The target is an LXG domain-containing protein from Lysinibacillus.

Target sequence: MYSLSNFKLLVDKQAEIDTIHQNCDNLMQSTVTPKMDAEVNTLLDAINKKLTEQGFTITVTSTGLIAKYSESVINVDKHSKSLEECFFINLNSFAEDQVSIILDISDTMMPKISNNLDGYTEIIEQMTDTLKYAKSLEKACTEPKFIYRTQSNIVFHSAEEVVNYYFQ

Starting binder sequence: DEIDELRERLSSFKERMDELKDIYFSAAGDDNEQWKISRKMHDVKRERFDEVMDRLETADGDDQEVIFDLLLLVFQ

Computed backbone of the complex, before any changes:
């Protein structure tokens, strides 16, 4: 025998999650992506400033910059991943490393996903966790913060820290 | 019939959800990737939910009990 109250609760939870996901999609386009682009430019500008102060001649390219000092060449290229939460900067000829610029969601919880859900109670609990996660993600998209992460998983919170790590 | 056809489609859906769950757990340590997979799992569940609701709108009372039982498969 089915339970109308459990059915109604599933329908209501589904609709709440859909609304929050739509809000996140809107915020991703209107707020997160423009601010990520600004973070990319902040990092490239910081690299340019540091290398100029060290005597390099900078040529700005469509994908980054090339810095020359005598016969030495540093090639900094940006690559966009299709995921839009990541941006890679390759530091050729100097560090041969990549730095990812990533939306910081470390304060959010991932929903618990079970391999087995044996009834409405467990499904409702998982949807309730999903809703909590979706709301925390919506908040993070409203005031986005970014981290910088190296291939070895060293984490920085500013472009200045990245520049000091690579070019000190 | 139409309910048996729906049951078959929902059964094959479980295999797809199991694949997404495996990908989700293998992405442990990458919060942004886990977020994307979790979002995709929700979208796949929503597609099947809409399918079940469409059949519910056209079903008579006897079939409605069977269709309500199939809702559990969508949310597993």
């Amino acid at each position: 025998m089915y339970s109308l109250s459990n059915f109604k609760l599933l329908v209501d939870k589904q609709a709440e999650i859909d609304t929050i996901h739509q809000n996140c999609d809107n915020l991703m386009q209107s707020t997160v992506t423009p601010k990520m682009d600004a973070e990319v430019n902040t990092l490239l500008d910081a690299i340019n400033k540091k290398l100029t102060e060290q005597g390099f001649t900078i040529t700005v390219t469509s994908t980054g910059l090339i810095a020359k000092y005598s016969e030495s060449v540093i090639n900094v290229d940006k690559h966009s991943k299709s995921l839009e939460e990541c941006f890679f900067i390759n530091l050729n000829s100097f560090a041969e490393d990549q730095v990812s610029i990533i939306l910081d969601i470390s304060d959010t919880m991932m929903p618990k996903i079970s391999n087995n859900l044996d009834g409405y109670t467990e499904i409702i609990e998982q949807m309730t966790d999903t809703l909590k996660y979706a709301k925390s993600l919506e908040k993070a998209c409203t005031e986005p913060k970014f981290i910088y992460r190296t291939q070895s998983n060293i984490v920085f919170h500013s472009a200045e820290e990245v520049v000091n790590y690579y070019f000190q | 019939d139409e309910i048996d056809e729906l049951r078959e489609r929902l059964s094959s859906f479980k295999e797809r959800m199991d694949e997404l769950k495996d990908i989700y757990f293998s992405a442990a340590g990458d919060d942004n990737e886990q977020w994307k997979i979790s979002r995709k799992m929700h979208d796949v569940k929503r597609e099947r939910f809409d399918e079940v609701m469409d059949r519910l709108e056209t079903a008579d009372g006897d079939d409605q009990e069977v269709i309500f039982d199939l809702l559990l498969l969508v949310f597993q």

All structures and outcomes here are computed predictions, not measurements.

## Mutant 1: K45->F + F68->G

All told, the K45->F + F68->G variant is predicted to bind the target more weakly. The substitutions put an aromatic ring on the binder's second helix and remove one from its third. Neither parent nor mutant docks reliably, so contacts cannot explain the loss.

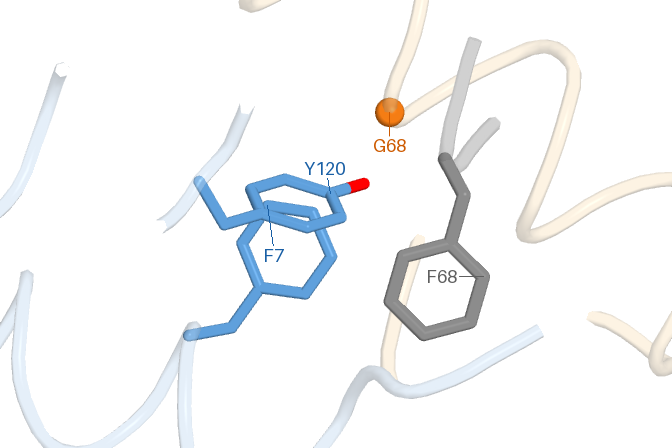
F68->G near target F7 and Y120, with the old binder laid onto the new pose (old side chain gray, new one orange, target residues blue). Only one of the repeated predictions is pictured each time, with dashes for its possible hydrogen bonds; only those that persist from model to model count as bonds in the text.

## Mutant 2: R39->N

R39->N is likely a wash for predicted binding. The asparagine, on the binder's second helix, hydrogen-bonds to target H21. The parent has no settled pose for comparison, and the starting sequence stays in place.

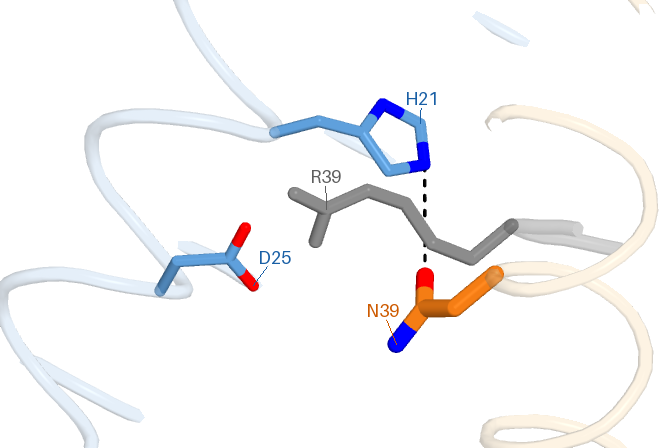
R39->N with target H21 and D25.

## Mutant 3: F68->Y

With F68->Y, the computed affinity of the binder for the target falls. Tyrosine adds only a hydroxyl to the ring, but with the placement of both designs uncertain, the cause is unclear.

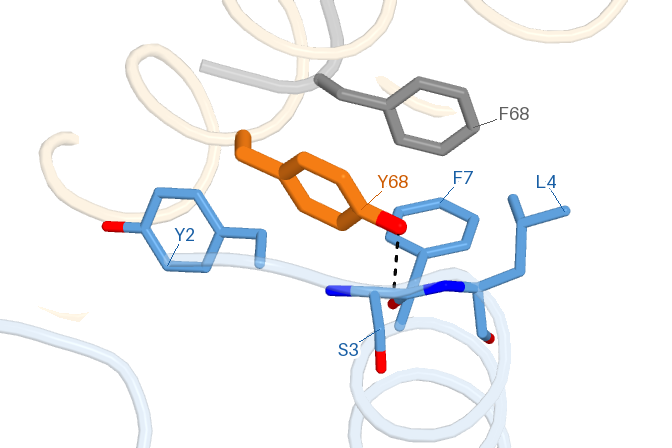
F68->Y with target Y2, S3, L4 and F7.

## Mutant 4: R46->Q

The R46->Q variant is no different from the parent sequence in predicted binding. The binder's second helix loses a positive charge, and there is still no dependable docking to interpret.

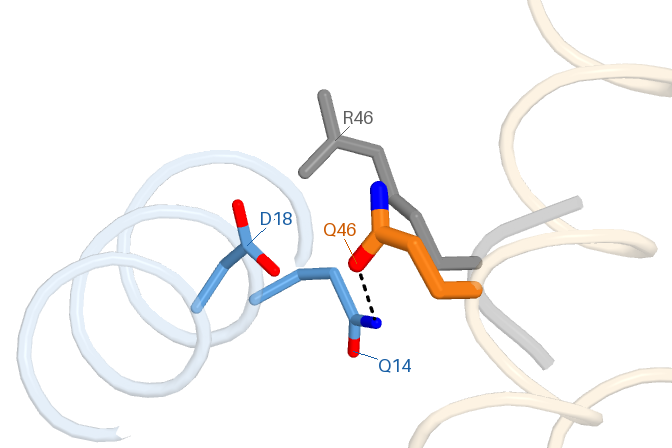
R46->Q with target Q14 and D18.

## Mutant 5: R39->E

Compared with the parent sequence, the binder carrying R39->E shows no change in modelled affinity. The charge is reversed, but the binder's position remains unresolved, so this says little about what a docked binder would need here.

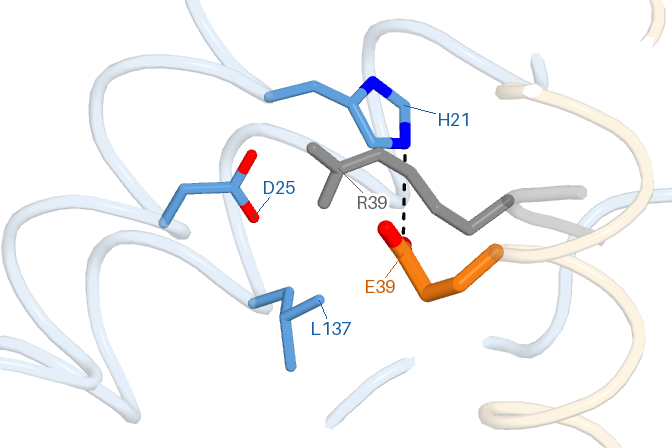
R39->E with target H21, D25 and L137.

## Mutant 6: S38->Y

All told, the S38->Y variant is expected to bind more strongly. Where the parent had no reliable fit, the new tyrosine on the second helix rests against target H21, P111 and T130 and hydrogen-bonds to that histidine. Its ring probably provides an anchor that serine is too small to offer. This mutant becomes the parent sequence.

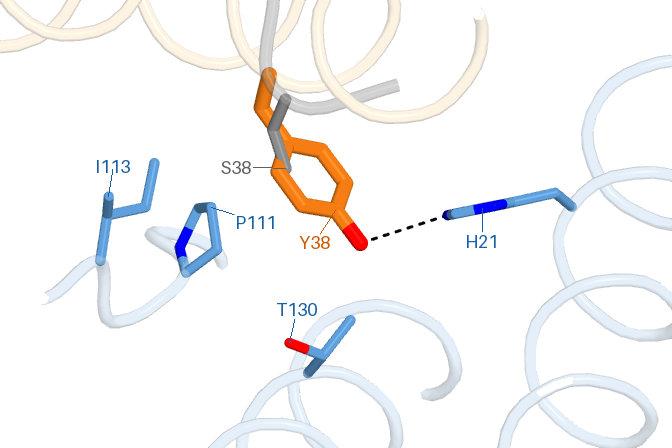
S38->Y with target H21, P111, I113 and T130.

## Mutant 7: Y38->F

Y38->F likely makes no difference to predicted binding. Phenylalanine keeps the packing with target H21, P111 and T130 and adds Y133 and L137, while binder F49 reaches target V11. Both binder positions 38 and 42 lose their hydrogen bonds to target H21. The ring therefore seems to matter more than the hydroxyl. Y38 stays.

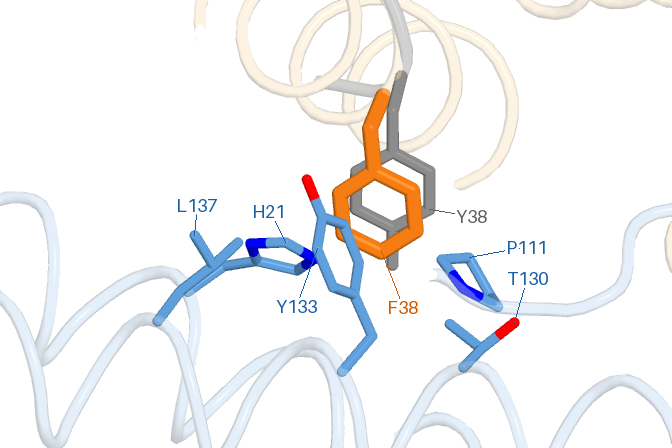
Y38->F with target H21, P111, T130, Y133 and L137.

## Mutant 8: F25->V

With F25->V, predicted affinity stays where it was. The shorter side chain, on the binder's first helix, loses contact with target I113. Meanwhile binder W35 meets target L103 and binder K45 hydrogen-bonds to target Q14, which may compensate. The parent keeps F25.

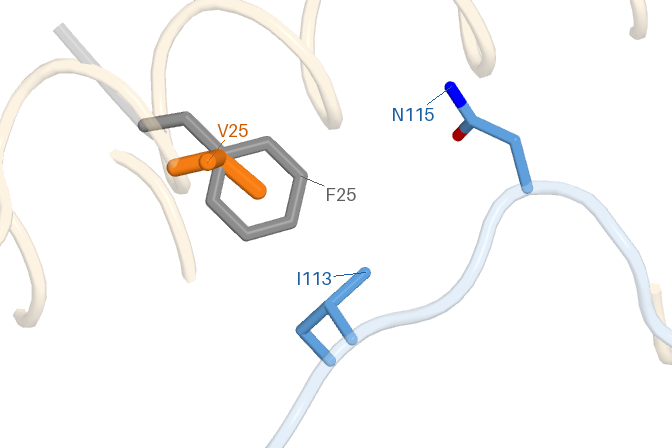
F25->V with target I113 and N115.

## Mutant 9: K21->P

The K21->P variant is predicted to be a far weaker binder than the parent sequence. The lysine lies against target I113 and hydrogen-bonds to the backbone of S114, both in a loop; with proline, the binder no longer docks convincingly. Proline lacks lysine's reach and a backbone NH, so it may also distort the first helix.

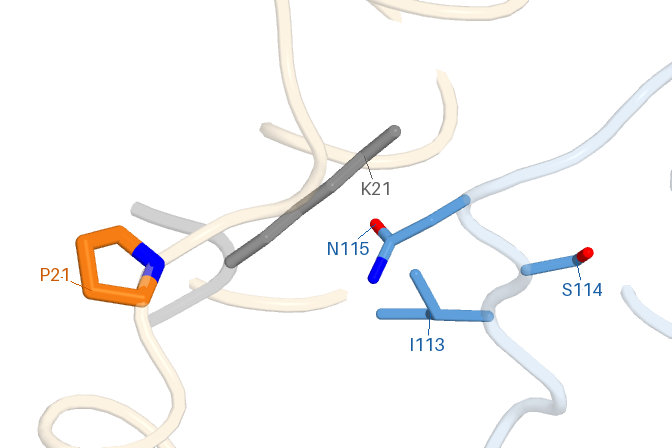
K21->P laid onto the earlier design's pose, with target I113, S114 and N115.

## Mutant 10: H42->Y

Compared with the parent sequence, the binder carrying H42->Y shows a gain in computed affinity. The histidine, on the second helix, packs against and hydrogen-bonds to target H21. Tyrosine spreads across target I17, D18 and H21 and moves the hydrogen bond to D18. A larger ring with a donor at its tip appears to suit this partly polar helix face. Y42 is carried forward.

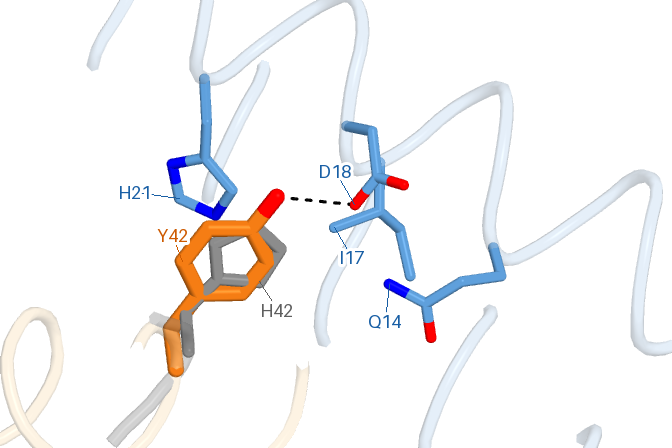
H42->Y with target Q14, I17, D18 and H21.

## Mutant 11: W35->I + Y42->N

All told, the W35->I + Y42->N variant is predicted to bind much more weakly. Isoleucine keeps target L83 but trades tryptophan's contacts with I105 and L137 for M110 and Y133. Asparagine hydrogen-bonds to target H21 but gives up I17 and D18. Binder Y38 shifts from target H21 toward I113 and T130, and binder K21 loses its backbone hydrogen bond. Shrinking two aromatics plausibly loosens the fit, though their effects cannot be separated.

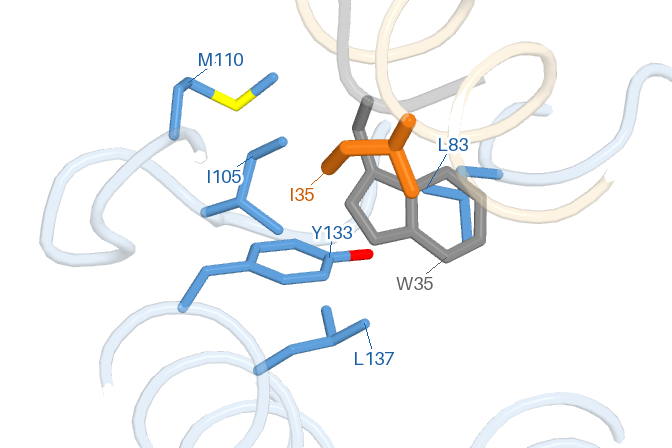
W35->I with target L83, I105, M110, Y133 and L137.

## Mutant 12: F75->L

F75->L is likely an improvement in predicted binding. Leucine, on the third helix, retains target L10 and I123 but loses M127, while binder Q76 now touches target I123. The smaller side chain may let the helix settle more comfortably, although the contacts alone do not clearly explain the gain. L75 joins the parent sequence.

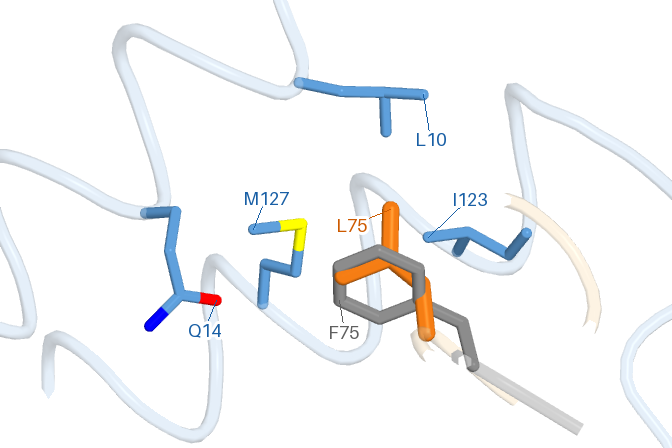
F75->L with target L10, Q14, I123 and M127.

## Mutant 13: K21->H + W35->S

With K21->H + W35->S, modelled affinity falls sharply. In the parent, binder K21 holds the target loop at I113 and S114, while W35 packs against target I105, Y133 and L137 and hydrogen-bonds to Y133. The mutant has no trustworthy pose. Serine could hardly cover that hydrophobic patch, but either substitution may contribute.

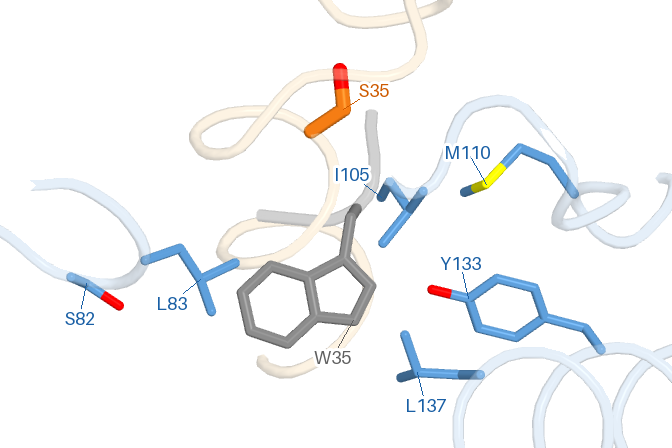
W35->S laid onto the earlier design's pose, with target S82, L83, I105, M110, Y133 and L137.

## Mutant 14: K21->R

The K21->R variant matches the parent sequence in predicted binding. Arginine keeps target I113 and swaps the backbone hydrogen bond to S114 for packing against N115, while binder K36 picks up target S82. Either long, basic side chain seems to serve, and the parent is unchanged.

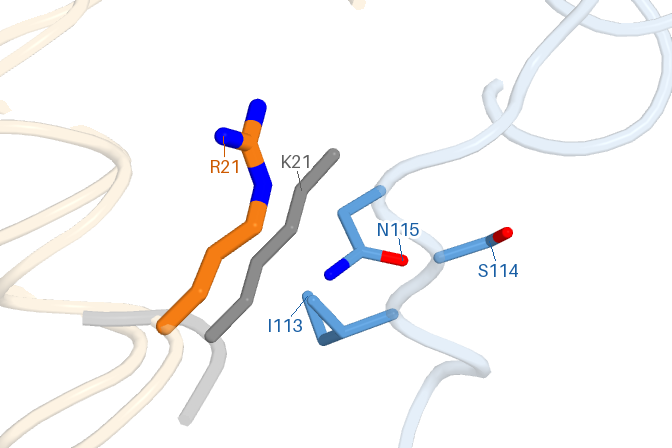
K21->R with target I113, S114 and N115.

## Mutant 15: K21->R + E65->L

Compared with the parent sequence, the binder carrying K21->R + E65->L shows a loss of predicted affinity. Arginine touches only target I113. On the third helix, glutamate grazes target M1 and leucine only brushes Y2. Since K21->R alone is neutral, E65->L is the likelier cause, perhaps because it leaves a hydrophobic group largely exposed.

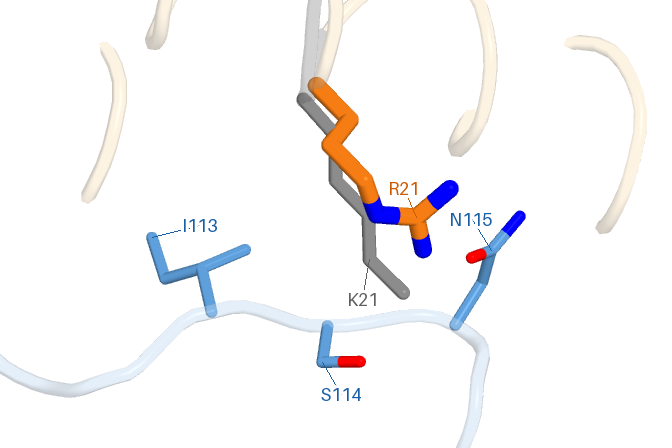
K21->R with target I113, S114 and N115.

## Mutant 16: R39->K

All told, the R39->K variant is expected to bind far more weakly. The parent's arginine forms a salt bridge with target D25, whereas the lysine mutant finds no stable placement. Charge alone seems insufficient; arginine's longer reach and forked tip may be needed. Asparagine and glutamate were tolerated here, but in a parent with no established interface to lose.

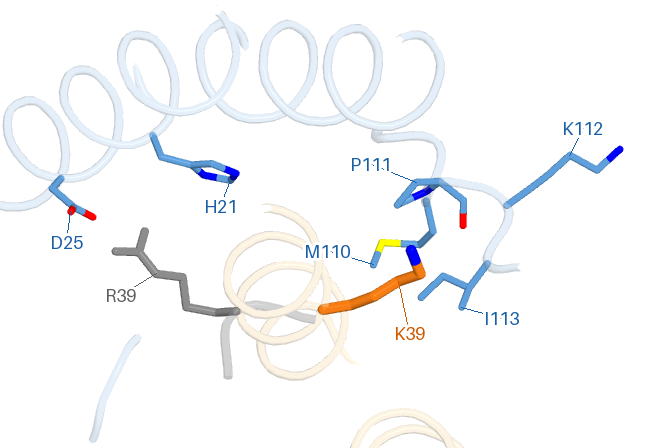
R39->K laid onto the earlier design's pose, with target H21, D25, M110, P111, K112 and I113.

## Mutant 17: K21->R + L56->F

K21->R + L56->F is likely an improvement in computed affinity. Arginine keeps target I113 without lysine's hydrogen bond. On the second helix, leucine touches only target F7, while phenylalanine reaches both Y2 and F7. Binder F68 gains target N6, though binder M53 and Q76 lose target V11 and I123, respectively. With K21->R neutral alone, the extra aromatic packing probably drives the gain. Both substitutions are kept.

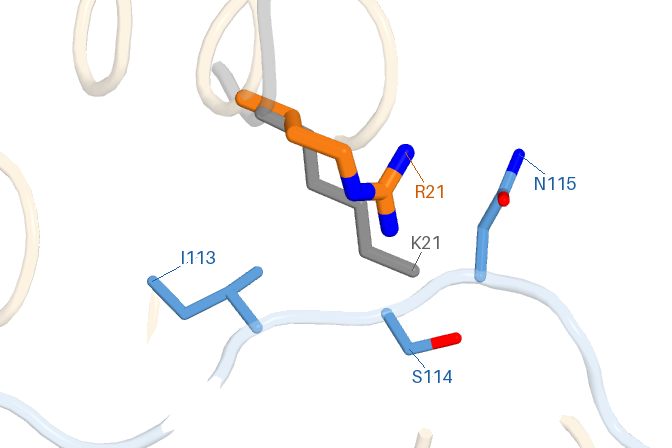
K21->R with target I113, S114 and N115.

## What the target favors

The best design carries K21->R + S38->Y + H42->Y + L56->F + F75->L. It docks confidently and is predicted to bind far more strongly than the starting binder.

Final binder sequence: DEIDELRERLSSFKERMDELRDIYFSAAGDDNEQWKIYRKMYDVKRERFDEVMDRFETADGDDQEVIFDLLLLVLQ

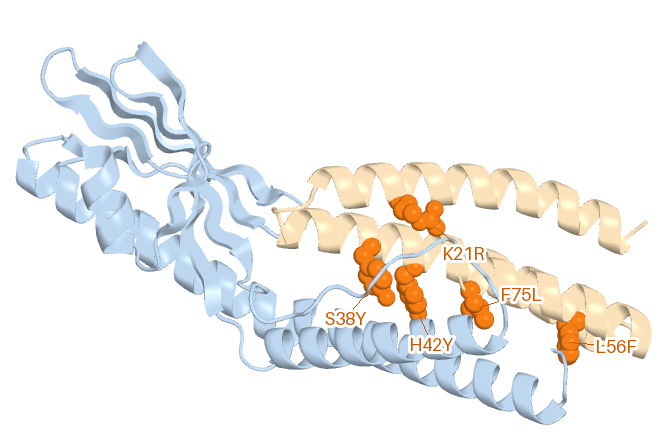
The final complex, with the target pale blue, the binder pale orange and side chains that differ from the start as orange spheres.

The predictions favor a second binder helix rich in aromatics: W35 against target L83, L103, I105 and L137, a tyrosine or phenylalanine at 38 against target P111 and Y133, Y42 against target D18 and H21, and F56 against target Y2 and F7. Arginine at binder position 39 pairs with target D25. Binder R46 and D30 also form salt bridges, with target D18 and R149, though their value in the docked design is untested.

On the first helix, lysine or arginine at 21 suits the target's I113 loop, while the ring at 25 seems dispensable. On the third, F68, L72 and L75 cover a hydrophobic surface that includes target L10, Y120 and I123, with leucine preferred over phenylalanine at 75.

The predictions argue against proline at binder position 21, lysine at 39, tyrosine at 68 and probably leucine at 65. Shrinking W35 also looks risky, although it was only tried alongside other substitutions.